# A nanobody against an ArsC family protein, one swap at a time

The target, an ArsC family protein from Cardiobacterium: MKLYGIPTCDSVRKARRILDQRGAHYQYIDLRQNPPDDALLRDWFARFGSALVNKRSTTYREHKAAVLAAEAAGDDALIALLHKYPTLIKRPVISRDDDVWLGLNVPPLQSP

The starting binder, a nanobody (VHH): QVQLVESGGGLVQAGGSLRLSCAASGFTGPIRLSAWFRRAPGKEREFVAYIDDSDGKTEYTDSVKGRFTISRDHAKNTVSLQMNSLRPEDTAVYYCAKLTYARNQFDLYWGQGTRVTVSA

This is the structural model for those sequences.
């Protein structure tokens, strides 16, 4: 199981606390240090579309014009934008096998 | 070197009109989208209008819809913003923006801005 995020993000801290308290085994991946490659990012975008863009981040506020231009230009422009600014990616992203989840209300983080 | 130069700003009375122009030079690849943004004193930069360079589709922010018209002249390599029925709240520095992208590269270019002041 892999958990993608930013270490200082409250949602990511909460997700890590839940998994750690259960003794779950996962690899933590920092989106700034290890941004997703093109194949992975395109897979995430195919699953979530524009919901992958974090519109509550400081990065979004600084680059609202770029996000709007990319949304207007289409999916390839949005993907190119997320490569340029990985901190626009909504977090956490959790993957296990062929499953990928976005956010906190997701099966890996919910009580059994 | 990529350059965007805005012109046509100035002082105008409420209800008046202005036409802004943006001249582009130094682009080596296709421009995908051209836009106008504005920044009012003490506020963040906001979207005004765009035109898609591939199909000519336009979009406007709600507060300017029906009053502003974005257009382009391929022969002169310019994009323009016709601003009618101007209001004091339209007072801002107006910026031209142009988007290029290829594969995983995204570039958004900005002009220096042109000042528009609408007096009551």
């Amino acid at each position: 199981m892999k958990l993608y995020g930013i270490p200082t993000c409250d949602s990511v801290r909460k997700a890590r606390r839940i998994l750690d308290q259960r003794g779950a085994h996962y690899q933590y991946i920092d989106l700034r240090q290890n941004p997703p490659d093109d194949a992975l990012l395109r897979d995430w975008f195919a699953r979530f579309g524009s919901a992958l863009v974090n519109k509550r981040s400081t990065t979004y506020r600084e680059h609202k014009a770029a996000v709007l231009a990319a949304e207007a230009a289409g999916d390839d422009a949005l993907i190119a934008l997320l490569h340029k600014y990985p901190t626009l990616i909504k977090r956490p992203v959790i993957s296990r096998d062929d499953d990928v989840w976005l956010g906190l209300n997701v099966p890996p983080l919910q009580s059994p | 070197q990529v350059q965007l130069v805005e012109s046509g700003g100035g002082l105008v009375q409420a209800g008046g009109s202005l036409r802004l122009s943006c001249a582009a030079s130094g682009f080596t690849g296709p421009i995908r989208l051209s836009a106008w943004f504005r920044r009012a004193p003490g506020k963040e930069r906001e979207f005004v209008a765009y035109i898609d360079d591939s199909d000519g589709k336009t979009e406007y922010t709600d507060s300017v819809k029906g009053r502003f018209t974005i257009s382009r002249d391929h022969a002169k390599n310019t994009v323009s913003l016709q601003m009618n029925s101007l209001r004091p709240e339209d007072t801002a520095v107006y910026y031209c923006a142009k988007l290029t992208y290829a594969r995983n590269q995204f570039d958004l270019y900005w002009g220096q801005g042109t000042r528009v002041t609408v007096s009551a």

The site is a helical surface rich in alanine. The target's Ala65, Ala66, Ala69, Ala70, Ala72, Ala73, Ala77 and Ala80, together with Leu68 and Leu81, form a largely nonpolar patch, accompanied by the polar Asp38, Arg42, Asp76, His83 and Lys84. Alanine offers only a methyl group, so a partner must come close to the helix backbone to pack against it.

The starting nanobody meets this surface mainly through CDR3, its third complementarity-determining loop, with help from CDR1, CDR2 and the framework. Residues are numbered sequentially along each chain, not by an antibody scheme.

Every structure and every outcome described here is a computational prediction, not a measurement. Each variant carries one swap and is compared with the parent, the best design up to that point.

## 1. Tyr101 to Asn

Swapping Tyr101 to Asn in CDR3 makes predicted affinity much lower. In the parent, the tyrosine lies against the target's Asp76 and Ala77, whereas the variant cannot be placed reliably on the target. Asparagine is short and strongly polar, and may cover the alanine poorly. The starting design remains the parent.

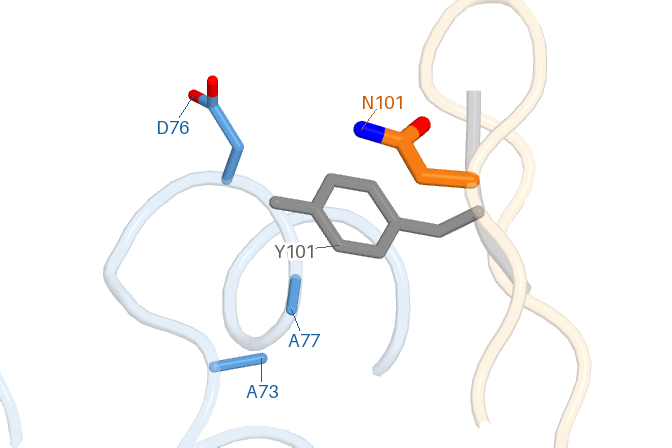
Tyr101 to Asn, with the old side chain in gray, the new one in orange, and the target's Ala73, Asp76 and Ala77 in blue. Here and below, any dashes link polar atoms that lie close in one sampled model; a bond that most other predictions lack is treated as absent in the text.

## 2. Phe106 to Trp

The variant with Phe106 to Trp, also in CDR3, scores far below the parent. The phenylalanine nestles among the target's Ala66, Ala70, Ala80, Leu81 and Lys84, and its backbone forms a hydrogen bond with that lysine. With tryptophan, no dependable binding mode emerges. The double ring is probably too bulky for the space, and the swap is dropped.

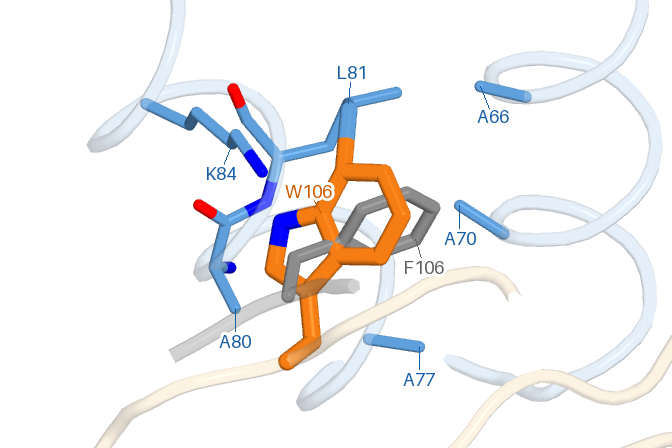
Phe106 to Trp among the target's Ala66, Ala70, Ala77, Ala80, Leu81 and Lys84.

## 3. Leu108 to Lys

Leu108 to Lys, near the end of CDR3, is computed to be strongly unfavorable. Leucine covers the target's Ala66 and Ala69, but with lysine the arrangement of the complex becomes uncertain. A likely reason is that methyl groups cannot compensate a charged side chain for the water it gives up. Leu108 stays.

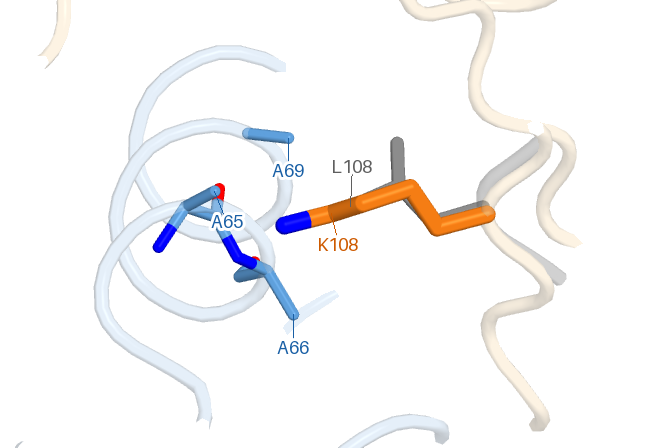
Leu108 to Lys, with the variant laid onto the parent's pose beside the target's Ala65, Ala66 and Ala69.

## 4. Phe106 to Met

The predicted effect of Phe106 to Met is strongly negative. The parent's ring is seated between the target's alanines, Leu81 and Lys84, while the variant finds no convincing position. Methionine is hydrophobic too, but slender and flexible, which suggests that shape matters here as well as nonpolar character. The parent is unchanged.

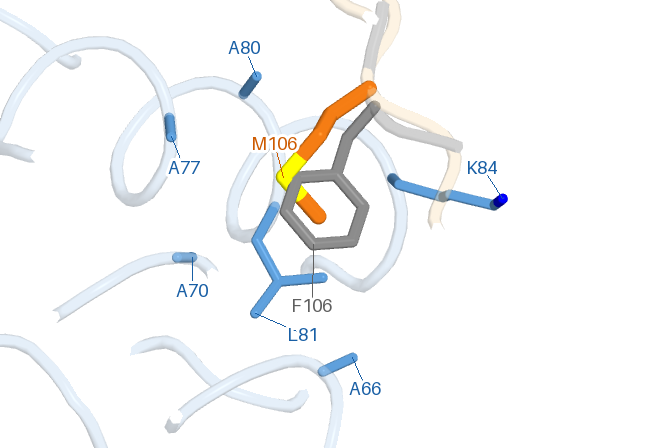
Phe106 to Met, surrounded by the target's Ala66, Ala70, Ala77, Ala80, Leu81 and Lys84.

## 5. Phe106 to Tyr

With Phe106 to Tyr, predicted affinity is far lower. The only addition is a hydroxyl group, yet the model no longer gives a trustworthy complex. In the nonpolar pocket around the target's Ala70 and Leu81, that hydroxyl may lack either room or a hydrogen-bonding partner. Phenylalanine is retained.

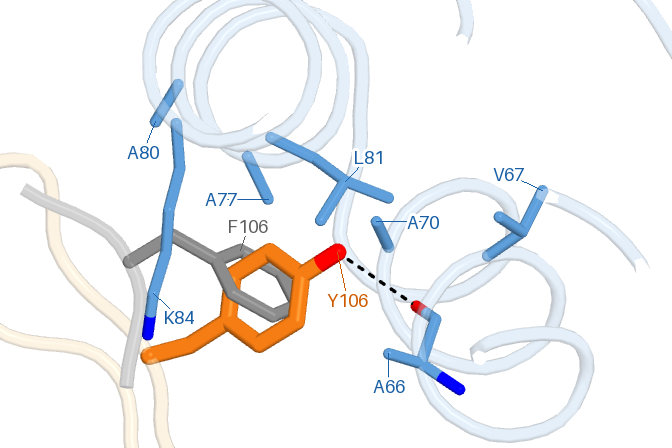
Phe106 to Tyr with the target's Ala66, Val67, Ala70, Ala77, Ala80, Leu81 and Lys84.

## 6. Phe106 to Thr

Changing Phe106 to Thr is computed to be highly unfavorable. No well-defined interface replaces the one built around the ring. Threonine is small and partly polar, so it would presumably leave much of the pocket beside the target's Leu81 empty. The starting design is still the parent.

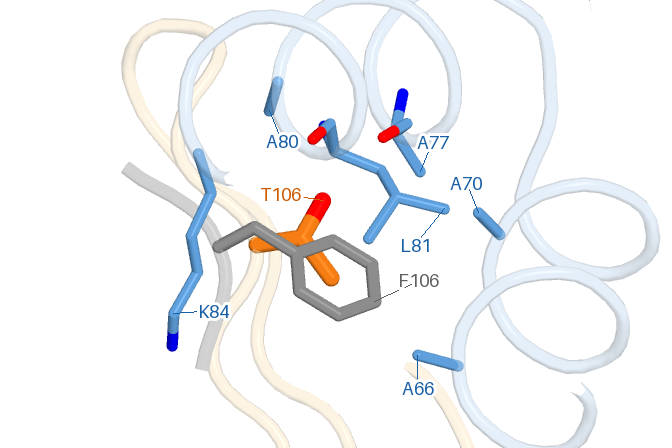
Phe106 to Thr, superposed on the parent's pose among the target's Ala66, Ala70, Ala77, Ala80, Leu81 and Lys84.

## 7. Gln105 to Thr

The CDR3 variant Gln105 to Thr scores above the parent. Both side chains merely graze the target's Ala80, so direct contact does not explain the gain. Nearby, however, the binder's Arg103 now rests against the target's Asp38 and forms a salt bridge with it, while also approaching the like-charged Arg42. Threonine branches close to the backbone and may favor a loop shape that presents Arg103. This variant becomes the parent.

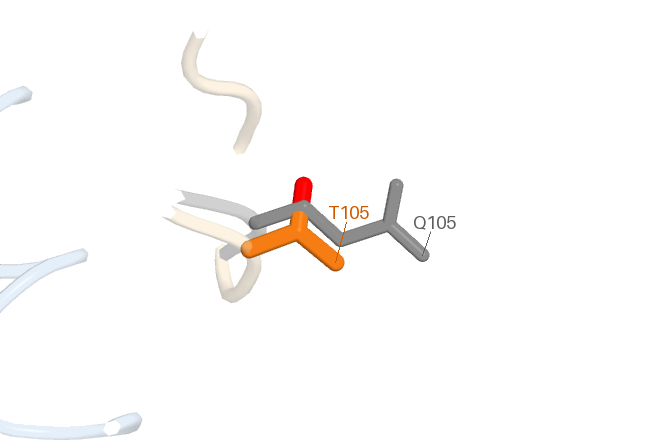
Gln105 to Thr, with no target residue near enough to be drawn.

## 8. Asp52 to Arg

Predicted affinity is much higher after swapping Asp52 to Arg in CDR2. The aspartate has no consistent contact with the target. Arginine reaches it, hydrogen bonding to the backbone of Ala72 and lying against Ala73, and the binder's Leu33 gains contact with the target's Ala69.

Even an alanine-rich surface offers polar partners in its backbone carbonyls. Arginine probably suits this spot because it carries hydrogen-bond donors at the end of a long chain that can itself pack. Arg52 is carried forward with Thr105.

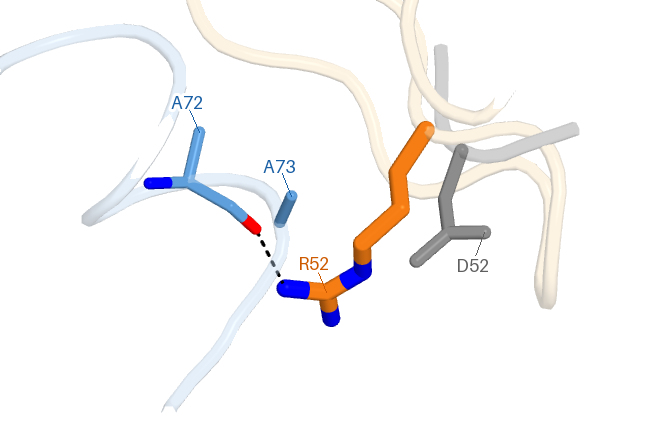
Asp52 to Arg beside the target's Ala72 and Ala73.

## 9. Tyr50 to Leu

Tyr50 to Leu, in CDR2, leaves predicted affinity about the same. Leucine touches the target's Ala72 just as tyrosine does, so covering this methyl group appears to need neither a ring nor a hydroxyl. With no clear gain, the parent keeps Tyr50.

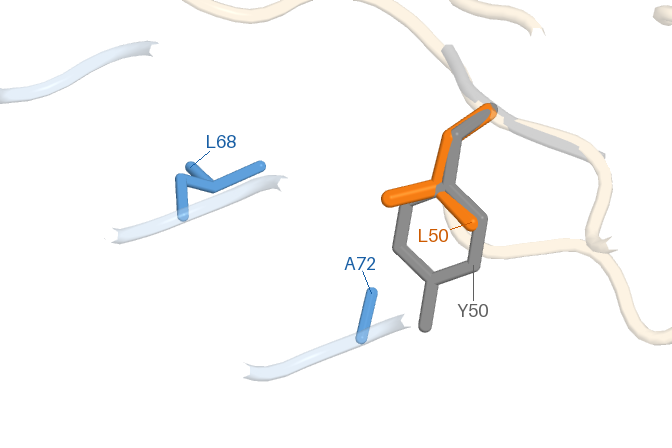
Tyr50 to Leu near the target's Leu68 and Ala72.

## 10. Asn104 to Arg

In CDR3, the predicted effect of Asn104 to Arg is positive. In the current parent, asparagine only brushes the target's Asp38 and His83, whereas arginine packs against both. Its greater reach is the likely benefit. The positive charge may also suit Asp38, although no salt bridge is modelled for this residue. Arg104 joins Arg52 and Thr105 in the new parent.

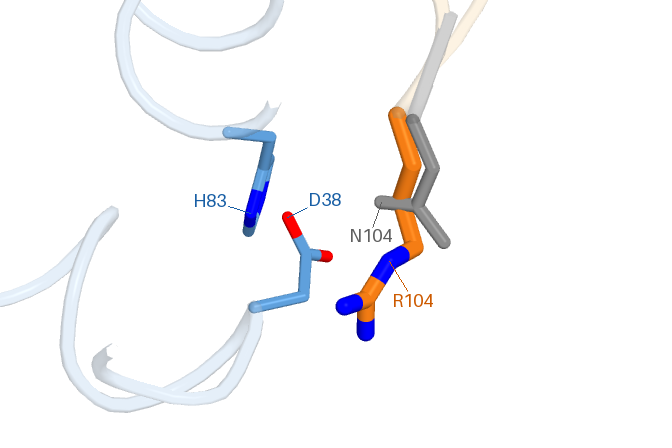
Asn104 to Arg next to the target's Asp38 and His83.

## 11. Tyr101 to His

The variant with Tyr101 to His scores about level with the parent. Histidine preserves the contacts with the target's Asp76 and Ala77, so a smaller ring seems sufficient. Elsewhere, the binder's Leu33 and Phe106 lose touch with the target's Ala73 and Ala77, respectively, at little apparent cost. Tyr101 stays.

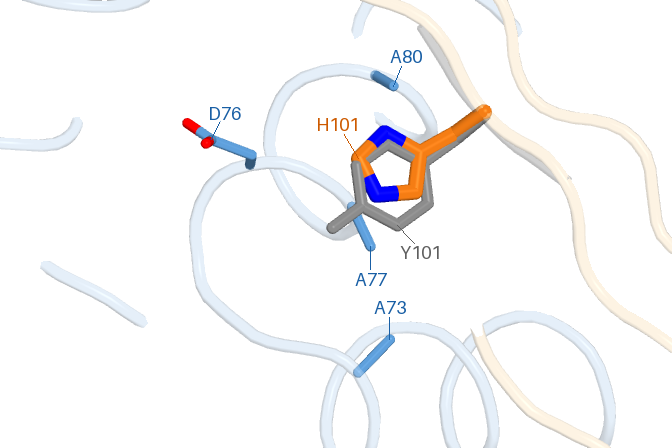
Tyr101 to His with the target's Ala73, Asp76, Ala77 and Ala80.

## 12. Leu99 to Phe

At the base of CDR3, Leu99 to Phe is computed to be strongly unfavorable. Leucine rests on the target's Ala69, and phenylalanine extends to Ala73 and Ala77 as well. Meanwhile, the binder's Leu33 loses the target's Ala73, and its Phe106 loses Ala77.

Those same losses are tolerated in variant 11, so the contacts alone do not explain the drop. The rigid ring may crowd an already close-fitting interface, and touching more residues need not mean fitting better. Leu99 is kept.

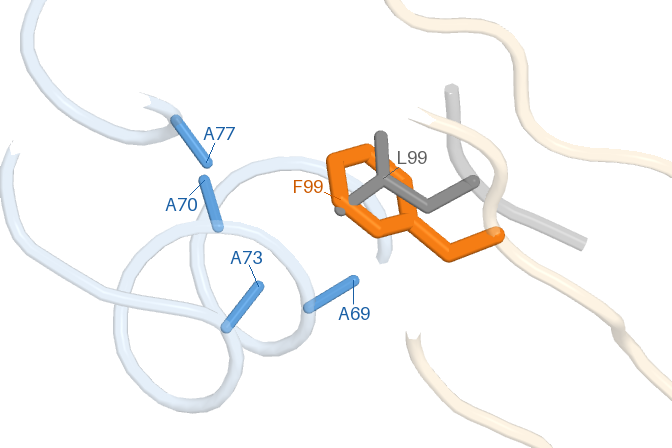
Leu99 to Phe facing the target's Ala69, Ala70, Ala73 and Ala77.

## 13. Leu108 to Ala

Leu108 to Ala gives a much lower predicted affinity. In this parent, leucine covers the target's Ala65 and Ala66, while alanine makes no lasting contact. The binder's Leu33 also parts from the target's Ala69 and Ala72, and its Arg52 loses the hydrogen bond to Ala72, although its Tyr101 picks up the target's Ala73.

Together with the lysine variant, this suggests that nonpolar bulk at position 108 helps seat the whole binder. The swap is not adopted.

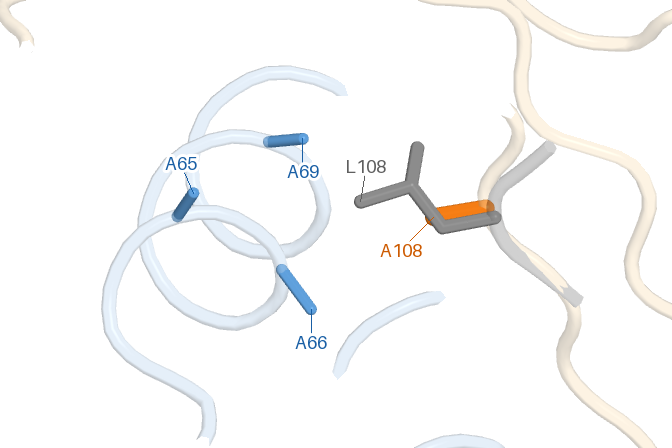
Leu108 to Ala opposite the target's Ala65, Ala66 and Ala69.

## 14. Leu99 to Ile

The predicted effect of Leu99 to Ile is roughly neutral. Isoleucine maintains the contact with the target's Ala69, though the binder's Phe106 no longer packs against the target's Lys84. Set beside the phenylalanine result, this implies that position 99 accepts different branching more readily than extra bulk. The parent retains leucine.

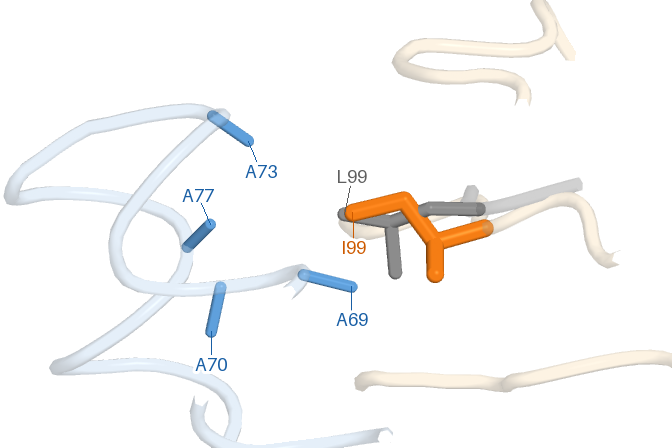
Leu99 to Ile with the target's Ala69, Ala70, Ala73 and Ala77.

## 15. Arg103 to Trp

With Arg103 to Trp in CDR3, the variant scores below the parent. Arginine lies against the target's Asp38 and Arg42 and forms a salt bridge with the aspartate, whereas tryptophan finds no stable partner. Packing is also lost between the binder's Arg104 and the target's Asp38, and between the binder's Phe106 and the target's Lys84. The salt bridge seems to be worth any repulsion from Arg42, and Arg103 remains.

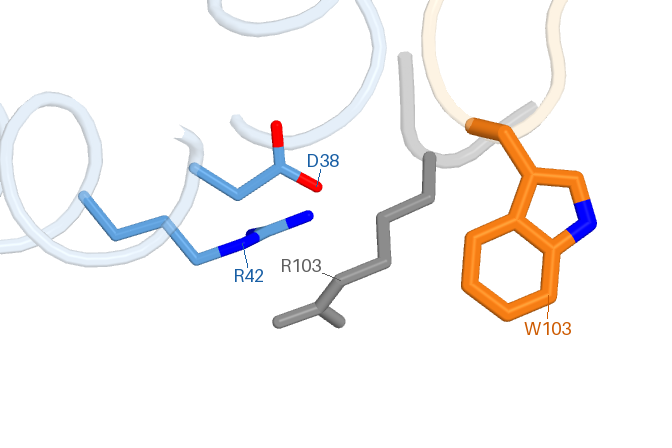
Arg103 to Trp near the target's Asp38 and Arg42.

## 16. Tyr50 to Trp

Predicted affinity is essentially unchanged by Tyr50 to Trp. The larger ring still meets the target's Ala72 and adds no new partner, while the binder's Leu33 loses the target's Ala73. Leucine, tyrosine and tryptophan thus fare alike, which points to a position with room to spare. Tyr50 is kept.

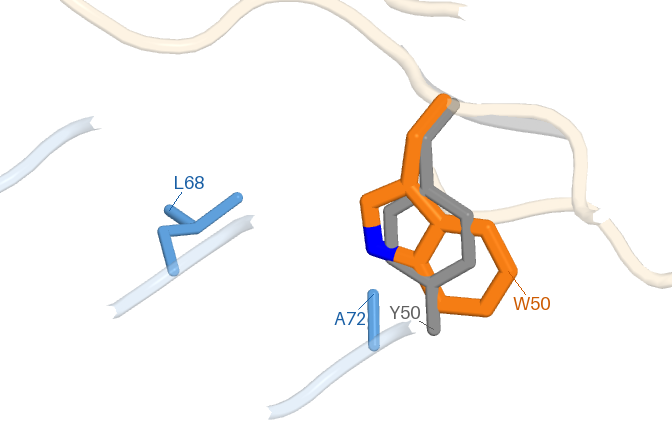
Tyr50 to Trp beside the target's Leu68 and Ala72.

## 17. Tyr101 to Val

Tyr101 to Val is computed to be about neutral. Valine keeps contact with the target's Ala77 but not Asp76. The binder's Arg32 now forms a salt bridge with that aspartate and a hydrogen bond to the target's Ala73 backbone, and the backbone of the binder's Arg103 bonds to the target's Arg42. The packing losses of variant 11 recur.

These gains and losses may cancel. A ring appears dispensable here, though asparagine was tested in an earlier parent and cannot be compared directly. Tyr101 stays.

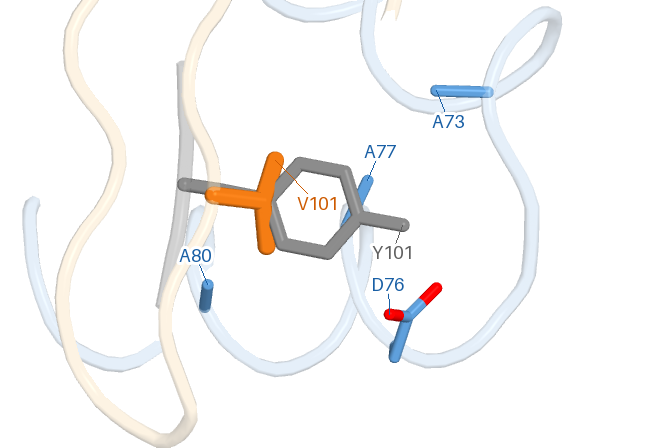
Tyr101 to Val with the target's Ala73, Asp76, Ala77 and Ala80.

## 18. Arg104 to Tyr

The Arg104 to Tyr variant scores on a par with the parent. Tyrosine also packs against the target's Asp38 and His83, and adds a hydrogen bond to the Asp38 backbone. The binder's Leu108 gains contact with the target's Ala69, while its Arg103 stops packing against the target's Arg42. Since an uncharged residue does as well, reach probably matters more than charge at position 104. Arginine is retained.

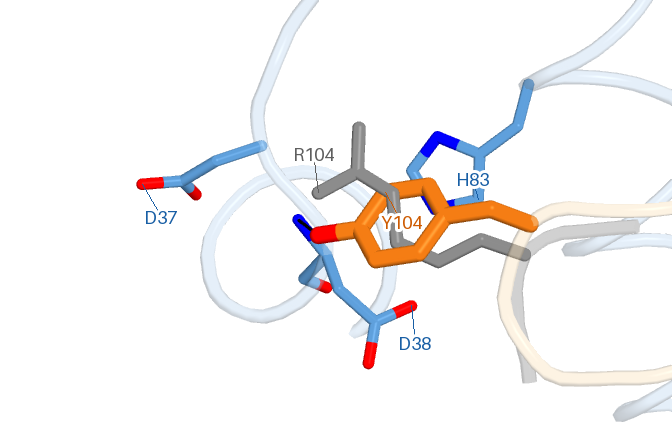
Arg104 to Tyr next to the target's Asp37, Asp38 and His83.

## 19. Phe106 to Ile

Predicted affinity is lower with Phe106 to Ile. Isoleucine holds on to the target's Ala77, Ala80, Leu81 and Lys84, and the backbone hydrogen bond survives, but it does not reach Ala66 or Ala70. The binder's Arg103 also loses its salt bridge to the target's Asp38.

The smaller side chain seems to fill only part of the pocket. The penalty is milder than for the earlier swaps at this position, but that may reflect support from the improved parent as much as isoleucine itself. Phe106 is kept.

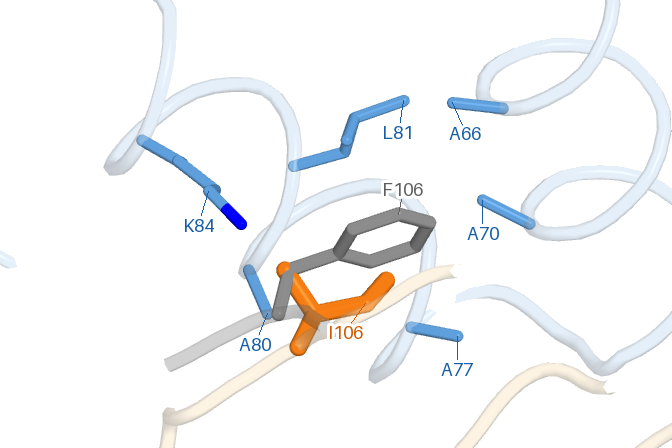
Phe106 to Ile among the target's Ala66, Ala70, Ala77, Ala80, Leu81 and Lys84.

## What this target wants from a binder

The best design overall is variant 10, which combines Gln105 to Thr, Asp52 to Arg and Asn104 to Arg. It scores far above the starting design, and its interface is predicted with confidence.

Its sequence: QVQLVESGGGLVQAGGSLRLSCAASGFTGPIRLSAWFRRAPGKEREFVAYIRDSDGKTEYTDSVKGRFTISRDHAKNTVSLQMNSLRPEDTAVYYCAKLTYARRTFDLYWGQGTRVTVSA

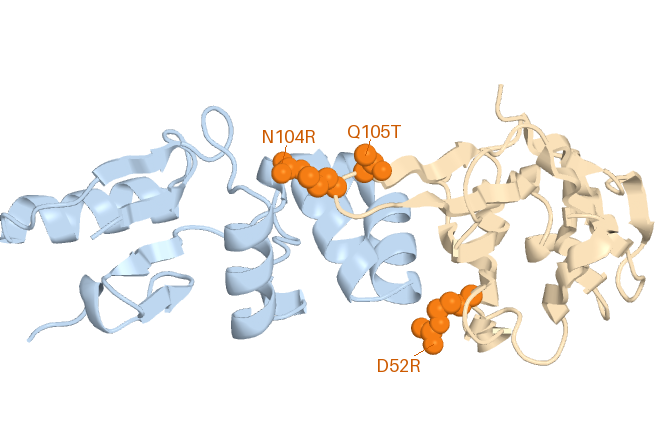
The whole final complex, with the target in pale blue, the binder in pale orange, and the side chains that differ from the start as orange spheres.

The predictions favor a closely fitted nonpolar core on the target's alanine-rich helices. At its center is the binder's Phe106, which outscores every replacement tried. Position 108 does best with leucine, and position 99 with leucine or isoleucine. The binder's Leu33 and the framework residues Phe37, Phe47 and Trp110 extend the modelled packing, although no swap tests them.

Around this core, the predictions favor long side chains that reach polar partners. The binder's Arg52, which brings the largest computed gain, bonds to the target's Ala72 backbone, and its Arg103 pairs with the target's Asp38. Arginine or tyrosine at position 104 spans the target's Asp38 and His83, while threonine at 105 seems to help indirectly. Other binder positions are more permissive: 50 accepts tyrosine, leucine or tryptophan, and 101 accepts tyrosine, histidine or valine in the improved parent.

The changes to avoid, by these predictions, are altering the size, shape or polarity of Phe106, placing phenylalanine at 99, shrinking or charging Leu108, putting asparagine at 101, and giving up the Arg103 salt bridge for aromatic bulk.